Q: What chemical problem does this site on HypA, a hydrogenase maturation factor from Eubacteriales, pose for a nanobody?

A: Its largely helical surface mixes oily side chains with charged ones. A binder has to cover the former without stranding the latter away from water or a partner. Every binding call here comes from predicted structures, and nothing is measured.

Q: The target sequence is: MHELPIMEDVLNIVVDFGLRNNANKIVKINLRASALSGIIPKWATIFFKMISRDTIAQDAILEFAISPIRVNCRDCFQESDIQTNPPVFVCSACGSDEVSILSGRDLRIESIGIL

The starting nanobody is: QVQLQESGGGLVQPGGSLTLSCAASGYTDNIGLMGWFRQAPGKENEGVAAIWVESGSTTYADSVKGRFTISRDNAKDTVYLRMNSLKPEDTAIYYCASIVWNPSLRKYEMYWGQGTQVTVSS

Here is the predicted structure of the unmutated complex.
Amino acid sequence: MHELPIMEDVLNIVVDFGLRNNANKIVKINLRASALSGIIPKWATIFFKMISRDTIAQDAILEFAISPIRVNCRDCFQESDIQTNPPVFVCSACGSDEVSILSGRDLRIESIGIL
Amino acid sequence: QVQLQESGGGLVQPGGSLTLSCAASGYTDNIGLMGWFRQAPGKENEGVAAIWVESGSTTYADSVKGRFTISRDNAKDTVYLRMNSLKPEDTAIYYCASIVWNPSLRKYEMYWGQGTQVTVSS
Repeated sequence: MHELPIMEDVLNIVVDFGLRNNANKIVKINLRASALSGIIPKWATIFFKMISRDTIAQDAILEFAISPIRVNCRDCFQESDIQTNPPVFVCSACGSDEVSILSGRDLRIESIGIL
Repeated sequence: QVQLQESGGGLVQPGGSLTLSCAASGYTDNIGLMGWFRQAPGKENEGVAAIWVESGSTTYADSVKGRFTISRDNAKDTVYLRMNSLKPEDTAIYYCASIVWNPSLRKYEMYWGQGTQVTVSS
């Protein structure tokens, strides 16, 4: 799991956004992470705190929303969410294990709060 | 370049205690954070505890809070993980890690030790 490179990417994006919008400070970053991303919010926040030092994003508050894994059943053609942790890839409607994963493994920035 | 060497692992009974140590060597001036991660059989790597070098601030995984203590000896570039009230679920390979500023690449890099086994069983 390489949370540090992912948080470096987040940092570069939010700093660029802030500078393009003449921000003095990034105060909040709202993130959406797929359950497939493997991101642990507590540790991602630690890494971000370290790498954001001496940037306009220093001390920004990170908030994470975790999106469930979405699948399509090849047997009944229903879409459903995988609710288990660790994930068990079965259709919630019919119990089939013939599912196709629809979700990516992405982390997305939903919004950035600036001053 | 930073090298990390763990020690102090072993076999211990439930309720027992161990202290792990991690000595950093090489170009240690730019170490910003040191910490402990663990990997149990069949599980993903999990952060356990970390300490910021400059401030001495610490953080812990919820599963170890109140039982584990991370500390640092500034004079020796060494961090310690005091583990009390050990449980079977604490059984894992424990890895020391550090986050280091690389001024040549203008990026942070993560360095890992080789790991030390901790086994908690009766």

Where does it stand?

A: It has no reliable predicted pose. Numbering runs sequentially along each chain, with no antibody scheme. Mutations are always in the binder, and each step builds on the template, the best design so far.

Q: The first step puts phenylalanine in place of Trp52 and glutamate in place of Ser57, in CDR2, and tryptophan in place of Tyr108, in CDR3. What happens?

A: It ranks far better and becomes the template. Phe52 rests against the target's Ile46, Lys49 and Met50, while Glu57 forms a salt bridge with Lys49. Trp108 spreads its broad ring over Leu4, Glu8, Met50 and Ile51, with a backbone hydrogen bond to Glu8. All three suit their surroundings, so the credit cannot be divided.

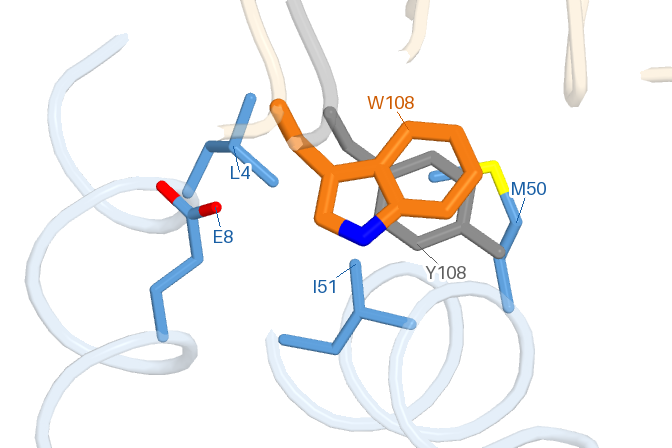
Tryptophan in place of Tyr108 beside Leu4, Glu8, Met50 and Ile51, with the old side chain gray, the new orange and target residues blue. In every panel, a dashed line is a polar contact in that particular model; a bond that most other predictions lack is treated as absent in the text.

Q: What about glutamine in place of Glu57 and methionine in place of Ile99, in CDR3?

A: This ranks worse. The salt bridge to the target's Lys49 becomes a hydrogen bond, probably a weaker link. Met99 keeps isoleucine's contacts with Leu4, Phe47 and Met50, but the binder's Trp108 loses Leu4 and its hydrogen bond to Glu8.

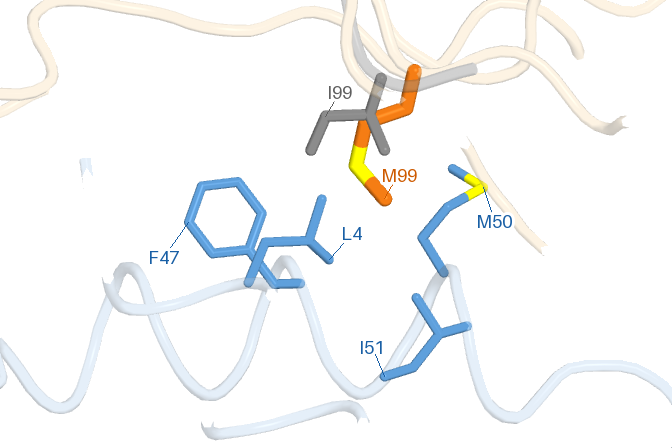
Methionine in place of Ile99, near the target's Leu4, Phe47, Met50 and Ile51.

Q: And histidine in place of Gly32 and glycine in place of Leu33, both in CDR1, with serine in place of Ile99?

A: The result is a far poorer predicted binder, with no dependable pose. Leu33 and Ile99 both lie against the target's Met50, which Gly32 only grazes. Shrinking them plausibly leaves that oily patch uncovered.

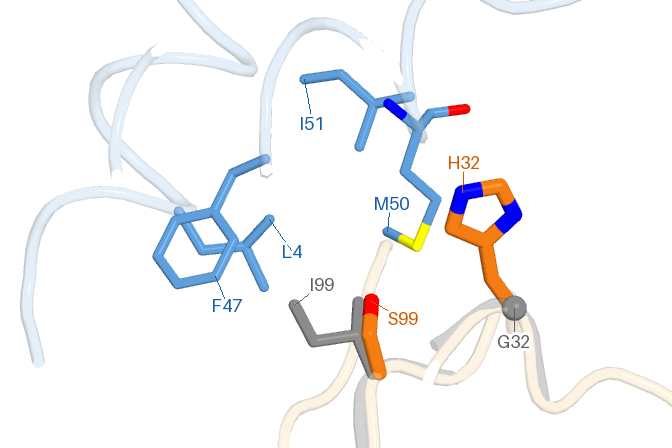
Serine in place of Ile99 and histidine in place of Gly32, overlaid on the template's pose near the target's Leu4, Phe47 and Met50.

Q: Aspartate in place of Glu57, and leucine in place of Trp108?

A: Together they are predicted to be very harmful, and no pose is convincing. Aspartate keeps the charge but may fall short of the target's Lys49, while leucine offers much less surface than tryptophan.

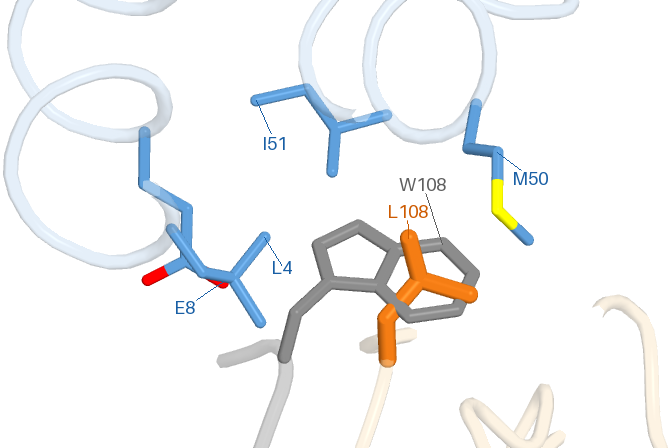
Leucine in place of Trp108, near the target's Leu4, Glu8, Met50 and Ile51.

Q: How does serine in place of Gly32 fare, with asparagine in place of Met110, in CDR3?

A: It ranks far worse, lacking a trustworthy pose. Met110 nestles against the target's Met1 and Phe47, and a short polar amide is probably a poor substitute there.

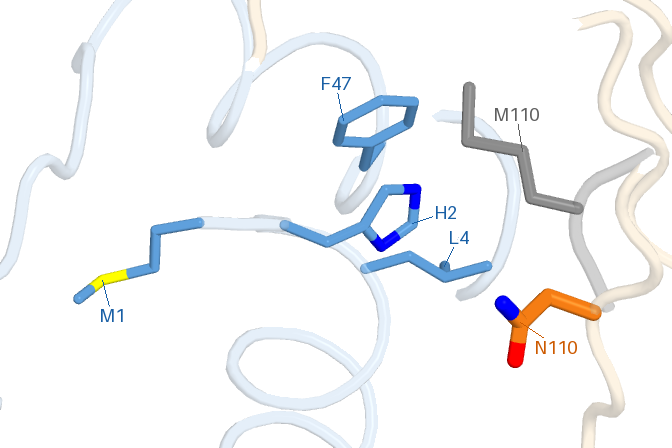
Asparagine in place of Met110, near the target's Met1 and Phe47.

Q: Next come methionine in place of Gly32 and tyrosine in place of Ile99.

A: That makes a much poorer predicted binder, without a settled pose. Tyrosine may be too bulky for isoleucine's spot among the target's Leu4, Phe47 and Met50, though Met32 could also contribute.

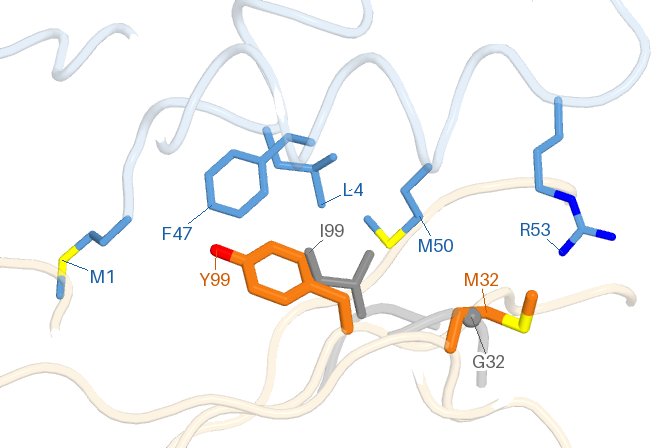
Tyrosine in place of Ile99 and methionine in place of Gly32, near the target's Leu4, Phe47 and Met50.

Q: What of alanine in place of Gly32, serine in place of Thr59 in CDR2, and asparagine in place of Glu109 in CDR3?

A: The design ranks far worse and its pose becomes uncertain. Serine lacks a methyl group that may help Thr59 lean on the target's Trp43 and Ile46. The other positions hardly reach the target, so contacts explain little of so large a drop.

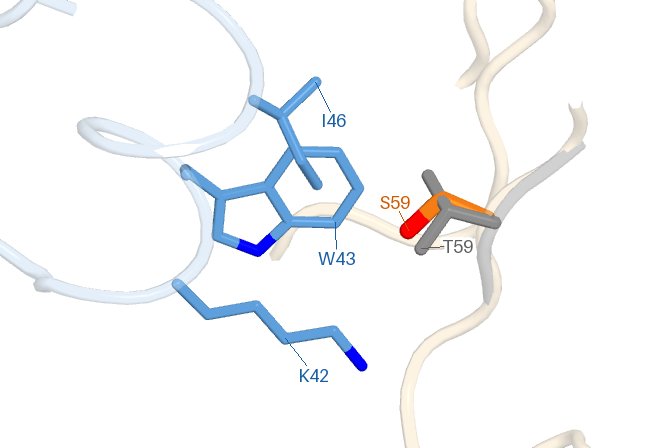
Serine in place of Thr59, overlaid on the template's pose near the target's Lys42, Trp43 and Ile46.

Q: Suppose we take aspartate in place of Gly32, glutamine in place of Glu54 in CDR2, and asparagine in place of Thr59?

A: The set is predicted to be very harmful, leaving no credible pose. Glutamine cannot keep Glu54's salt bridge with the target's Arg53, and asparagine brings a more polar group to Trp43 and Ile46. Any of the three could be responsible.

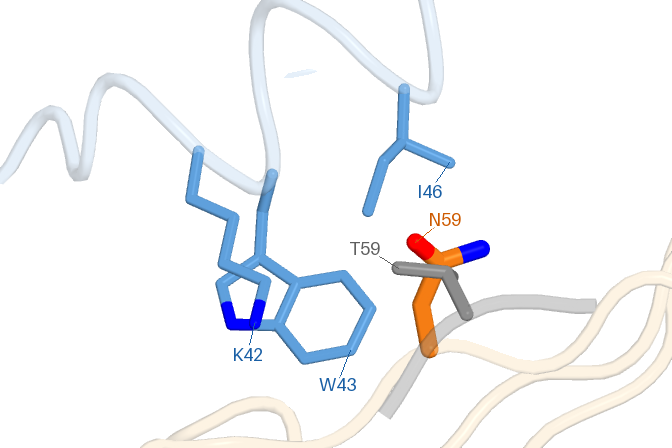
Asparagine in place of Thr59, near the target's Lys42, Trp43 and Ile46.

Q: Tyrosine in place of Leu33, tryptophan in place of Glu57 and glycine in place of Thr59?

A: This ranks far worse, with no firm placement. It removes the charge paired with the target's Lys49 and the side chain touching Trp43 and Ile46, and may crowd Met50.

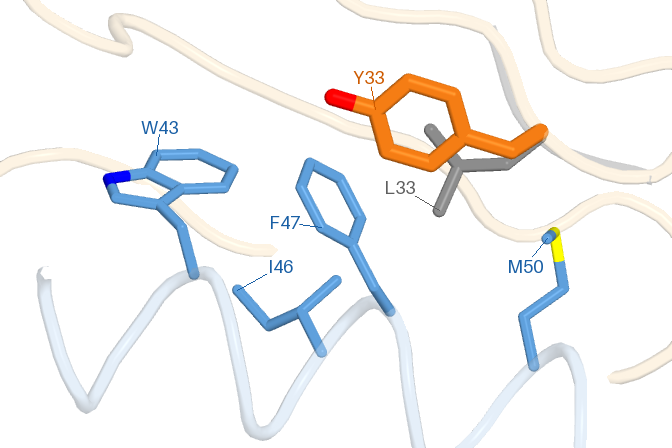
Tyrosine in place of Leu33, overlaid on the template's pose near the target's Ile46, Phe47 and Met50.

Q: How about arginine in place of Gly32, methionine in place of Phe52 and aspartate in place of Glu54?

A: These are predicted to be harmless, ranking about level, so the template stays. Met52 keeps phenylalanine's contacts with the target's Ile46, Lys49 and Met50, and Asp54 still pairs with Arg53. Arg32 lies against Met50, so glycine is not essential there.

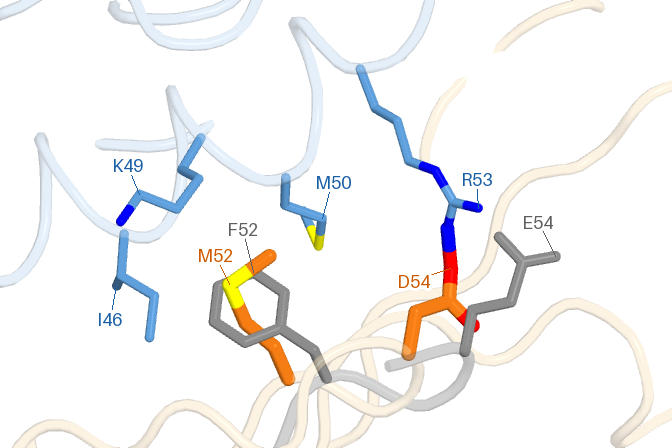
Methionine in place of Phe52 and aspartate in place of Glu54, near the target's Ile46, Lys49, Met50 and Arg53.

Q: And isoleucine in place of Gly32, lysine in place of Phe52 and tyrosine in place of Glu109?

A: The variant is a far poorer predicted binder and finds no clear pose. Lysine is a likely culprit, bringing positive charge to an oily spot beside the target's Lys49.

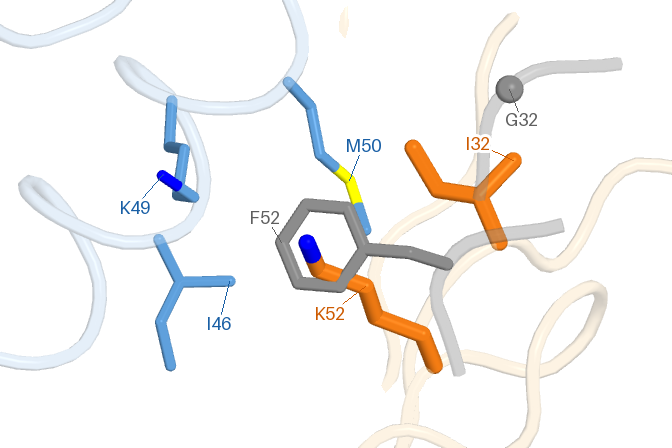
Lysine in place of Phe52 and isoleucine in place of Gly32, near the target's Ile46, Lys49 and Met50.

Q: What follows from arginine in place of Glu54 and isoleucine in place of Glu109?

A: The pair ranks better, and both mutations enter the template. Arg54 gives up the salt bridge with the target's Arg53 and forms one with the neighboring Asp54, while still lying against Arg53 despite their like charges. Ile109 only brushes Leu4, as glutamate did, and the binder's Trp112 gains contact with Met1. The target's loop apparently offers a partner for either charge.

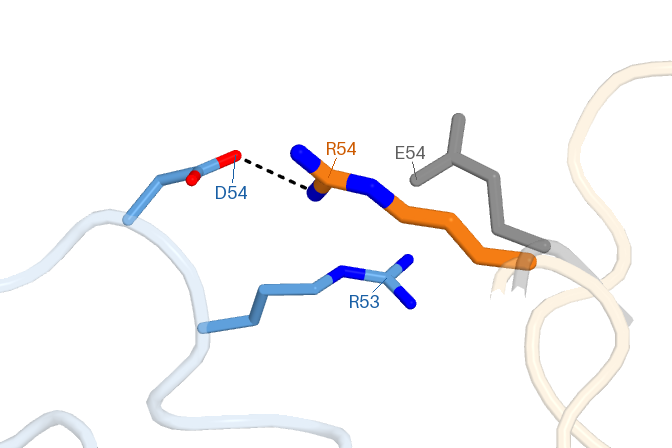
Arginine in place of Glu54, near the target's Arg53 and Asp54.

Q: Now serine in place of Ala50, tryptophan in place of Phe52 and valine in place of Thr59, all in CDR2?

A: They are predicted to be very harmful, and the pose is no longer reliable. Ala50 and Thr59 both touch the target's Trp43, so that contact may suffer. Trp52, also present in the starting design, may be too large for the space by Ile46 and Met50.

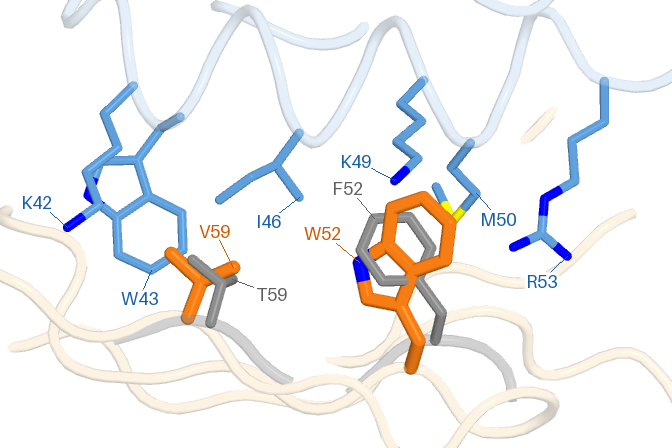
Tryptophan in place of Phe52 and valine in place of Thr59, near the target's Trp43, Ile46, Lys49 and Met50.

Q: Serine in place of Phe52, lysine in place of Arg54, and glutamine in place of Lys107, in CDR3?

A: It ranks far worse. Ser52 makes no lasting contact where phenylalanine covered the target's Ile46, Lys49 and Met50. Lys54 loses the bridge to Asp54 and only skims Arg53, so charge alone seems insufficient. Position 107 stays marginal beside Glu8.

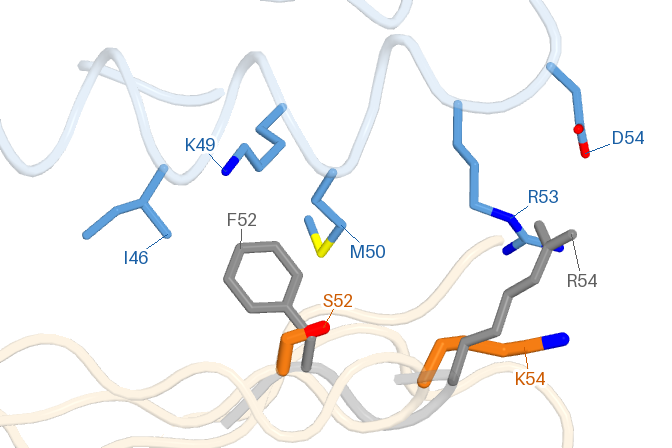
Serine in place of Phe52 and lysine in place of Arg54, near the target's Ile46, Met50, Arg53 and Asp54.

Q: What about isoleucine in place of Leu33, valine in place of Ile109 and arginine in place of Met110?

A: This is a much poorer predicted binder, and it docks differently. Arg110 leaves the target's Phe47 and hydrogen-bonds to the backbone of Phe89 and Asp97, while position 33 moves from Met50 to Leu36. A charge at position 110 probably suits the original oily patch badly.

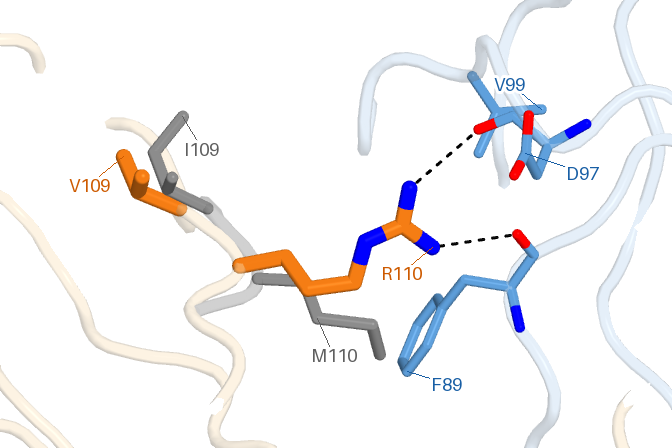
Arginine in place of Met110 and valine in place of Ile109, with both binders superimposed near the target's Phe89, Asp97 and Val99.

Q: And aspartate in place of Ser55, in CDR2, with arginine in place of Lys107 and glutamate in place of Ile109?

A: The trio is predicted to be helpful and is carried into the template. Ser55 had no steady partner, whereas Asp55 forms a salt bridge with the target's Arg53, complementing the binder's Arg54. That is the likeliest reason, though unproven, as positions 107 and 109 still only graze Glu8 and Leu4.

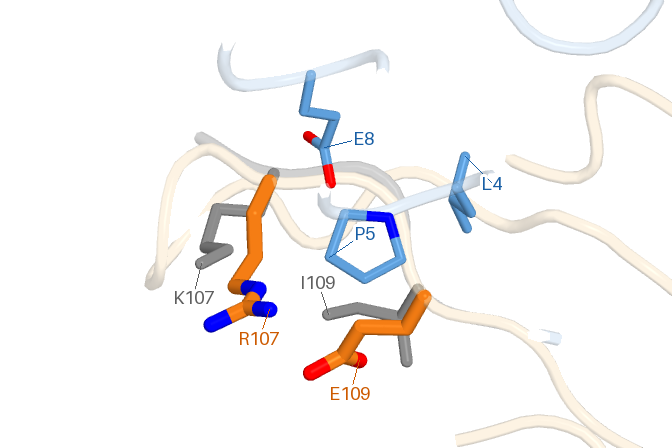
Arginine in place of Lys107 and glutamate in place of Ile109, near the target's Leu4, Pro5 and Glu8.

Q: Tyrosine in place of Phe52, lysine in place of Arg54 and phenylalanine in place of Met110?

A: The design ranks far worse, with no assured pose. Tyrosine adds a hydroxyl to a largely oily contact, lysine may again miss the target's Asp54, and a rigid ring may fit Met1 and Phe47 less well than methionine.

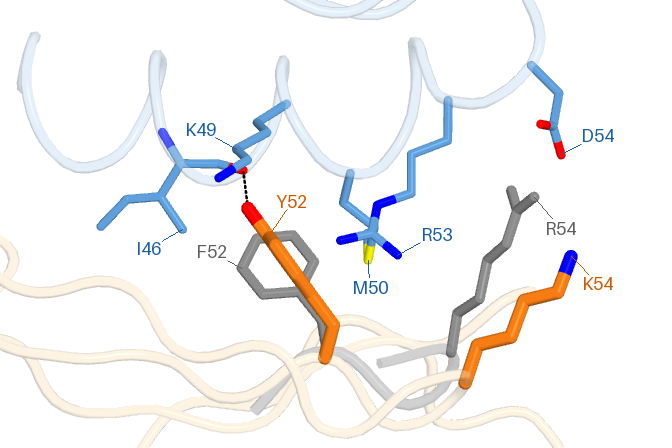
Tyrosine in place of Phe52 and lysine in place of Arg54, near the target's Ile46, Met50, Arg53 and Asp54.

Q: How do leucine in place of Phe52, isoleucine in place of Thr59 and arginine in place of Glu109 fare?

A: They rank about the same, and the template stands. Leu52 keeps the target's Ile46, Lys49 and Met50 but loses a contact with Arg53. Ile59 adds Lys42 to Trp43 and Ile46, and Arg109 remains peripheral. The binder's Arg107 gains a salt bridge with Glu8 while Met110 loses Phe47, so gains and losses may cancel.

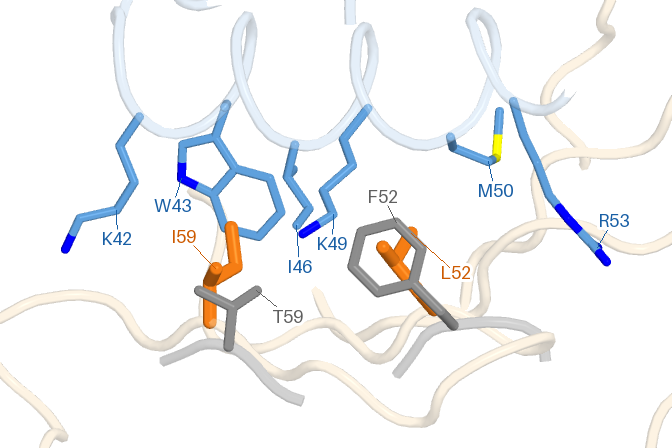
Leucine in place of Phe52 and isoleucine in place of Thr59, near the target's Lys42, Trp43, Ile46 and Met50.

Q: Which design is best overall?

A: The template that gained Asp55: QVQLQESGGGLVQPGGSLTLSCAASGYTDNIGLMGWFRQAPGKENEGVAAIFVRDGETTYADSVKGRFTISRDNAKDTVYLRMNSLKPEDTAIYYCASIVWNPSLRRWEMYWGQGTQVTVSS

It differs from the start by Phe52, Arg54, Asp55, Glu57, Arg107 and Trp108. It ranks far better, and its predicted interface is moderately confident.

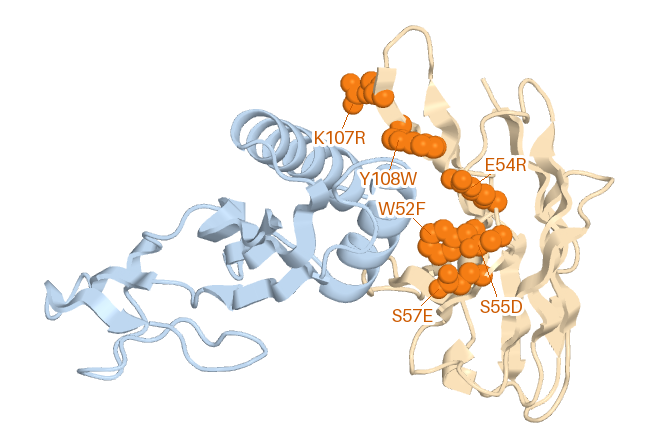
The final complex, with the target pale blue, the binder pale orange and side chains that differ from the start as orange spheres.

Q: So what does this target want from a binder?

A: The predictions favor a hydrophobic center with matched charges around it. The binder's Trp108, Ile99, Leu33 and Met110 cover the patch around the target's Leu4, Phe47 and Met50. Position 52 suits a moderate-sized nonpolar side chain: phenylalanine, methionine or leucine. Ala50 and threonine or isoleucine at 59 meet the target's Trp43.

At the rim, they favor Glu57 for the target's Lys49, Asp55 for its Arg53 and Arg54 for its Asp54, while the framework's Asp62 pairs with its Lys42. Position 109 accepts varied chemistry.

The things to avoid appear to be polar or tiny residues in the center, larger rings at 33, 52, 99 or 110, and loss of the negative charge at 57. Since mutations always come in groups, each of these preferences is an inference.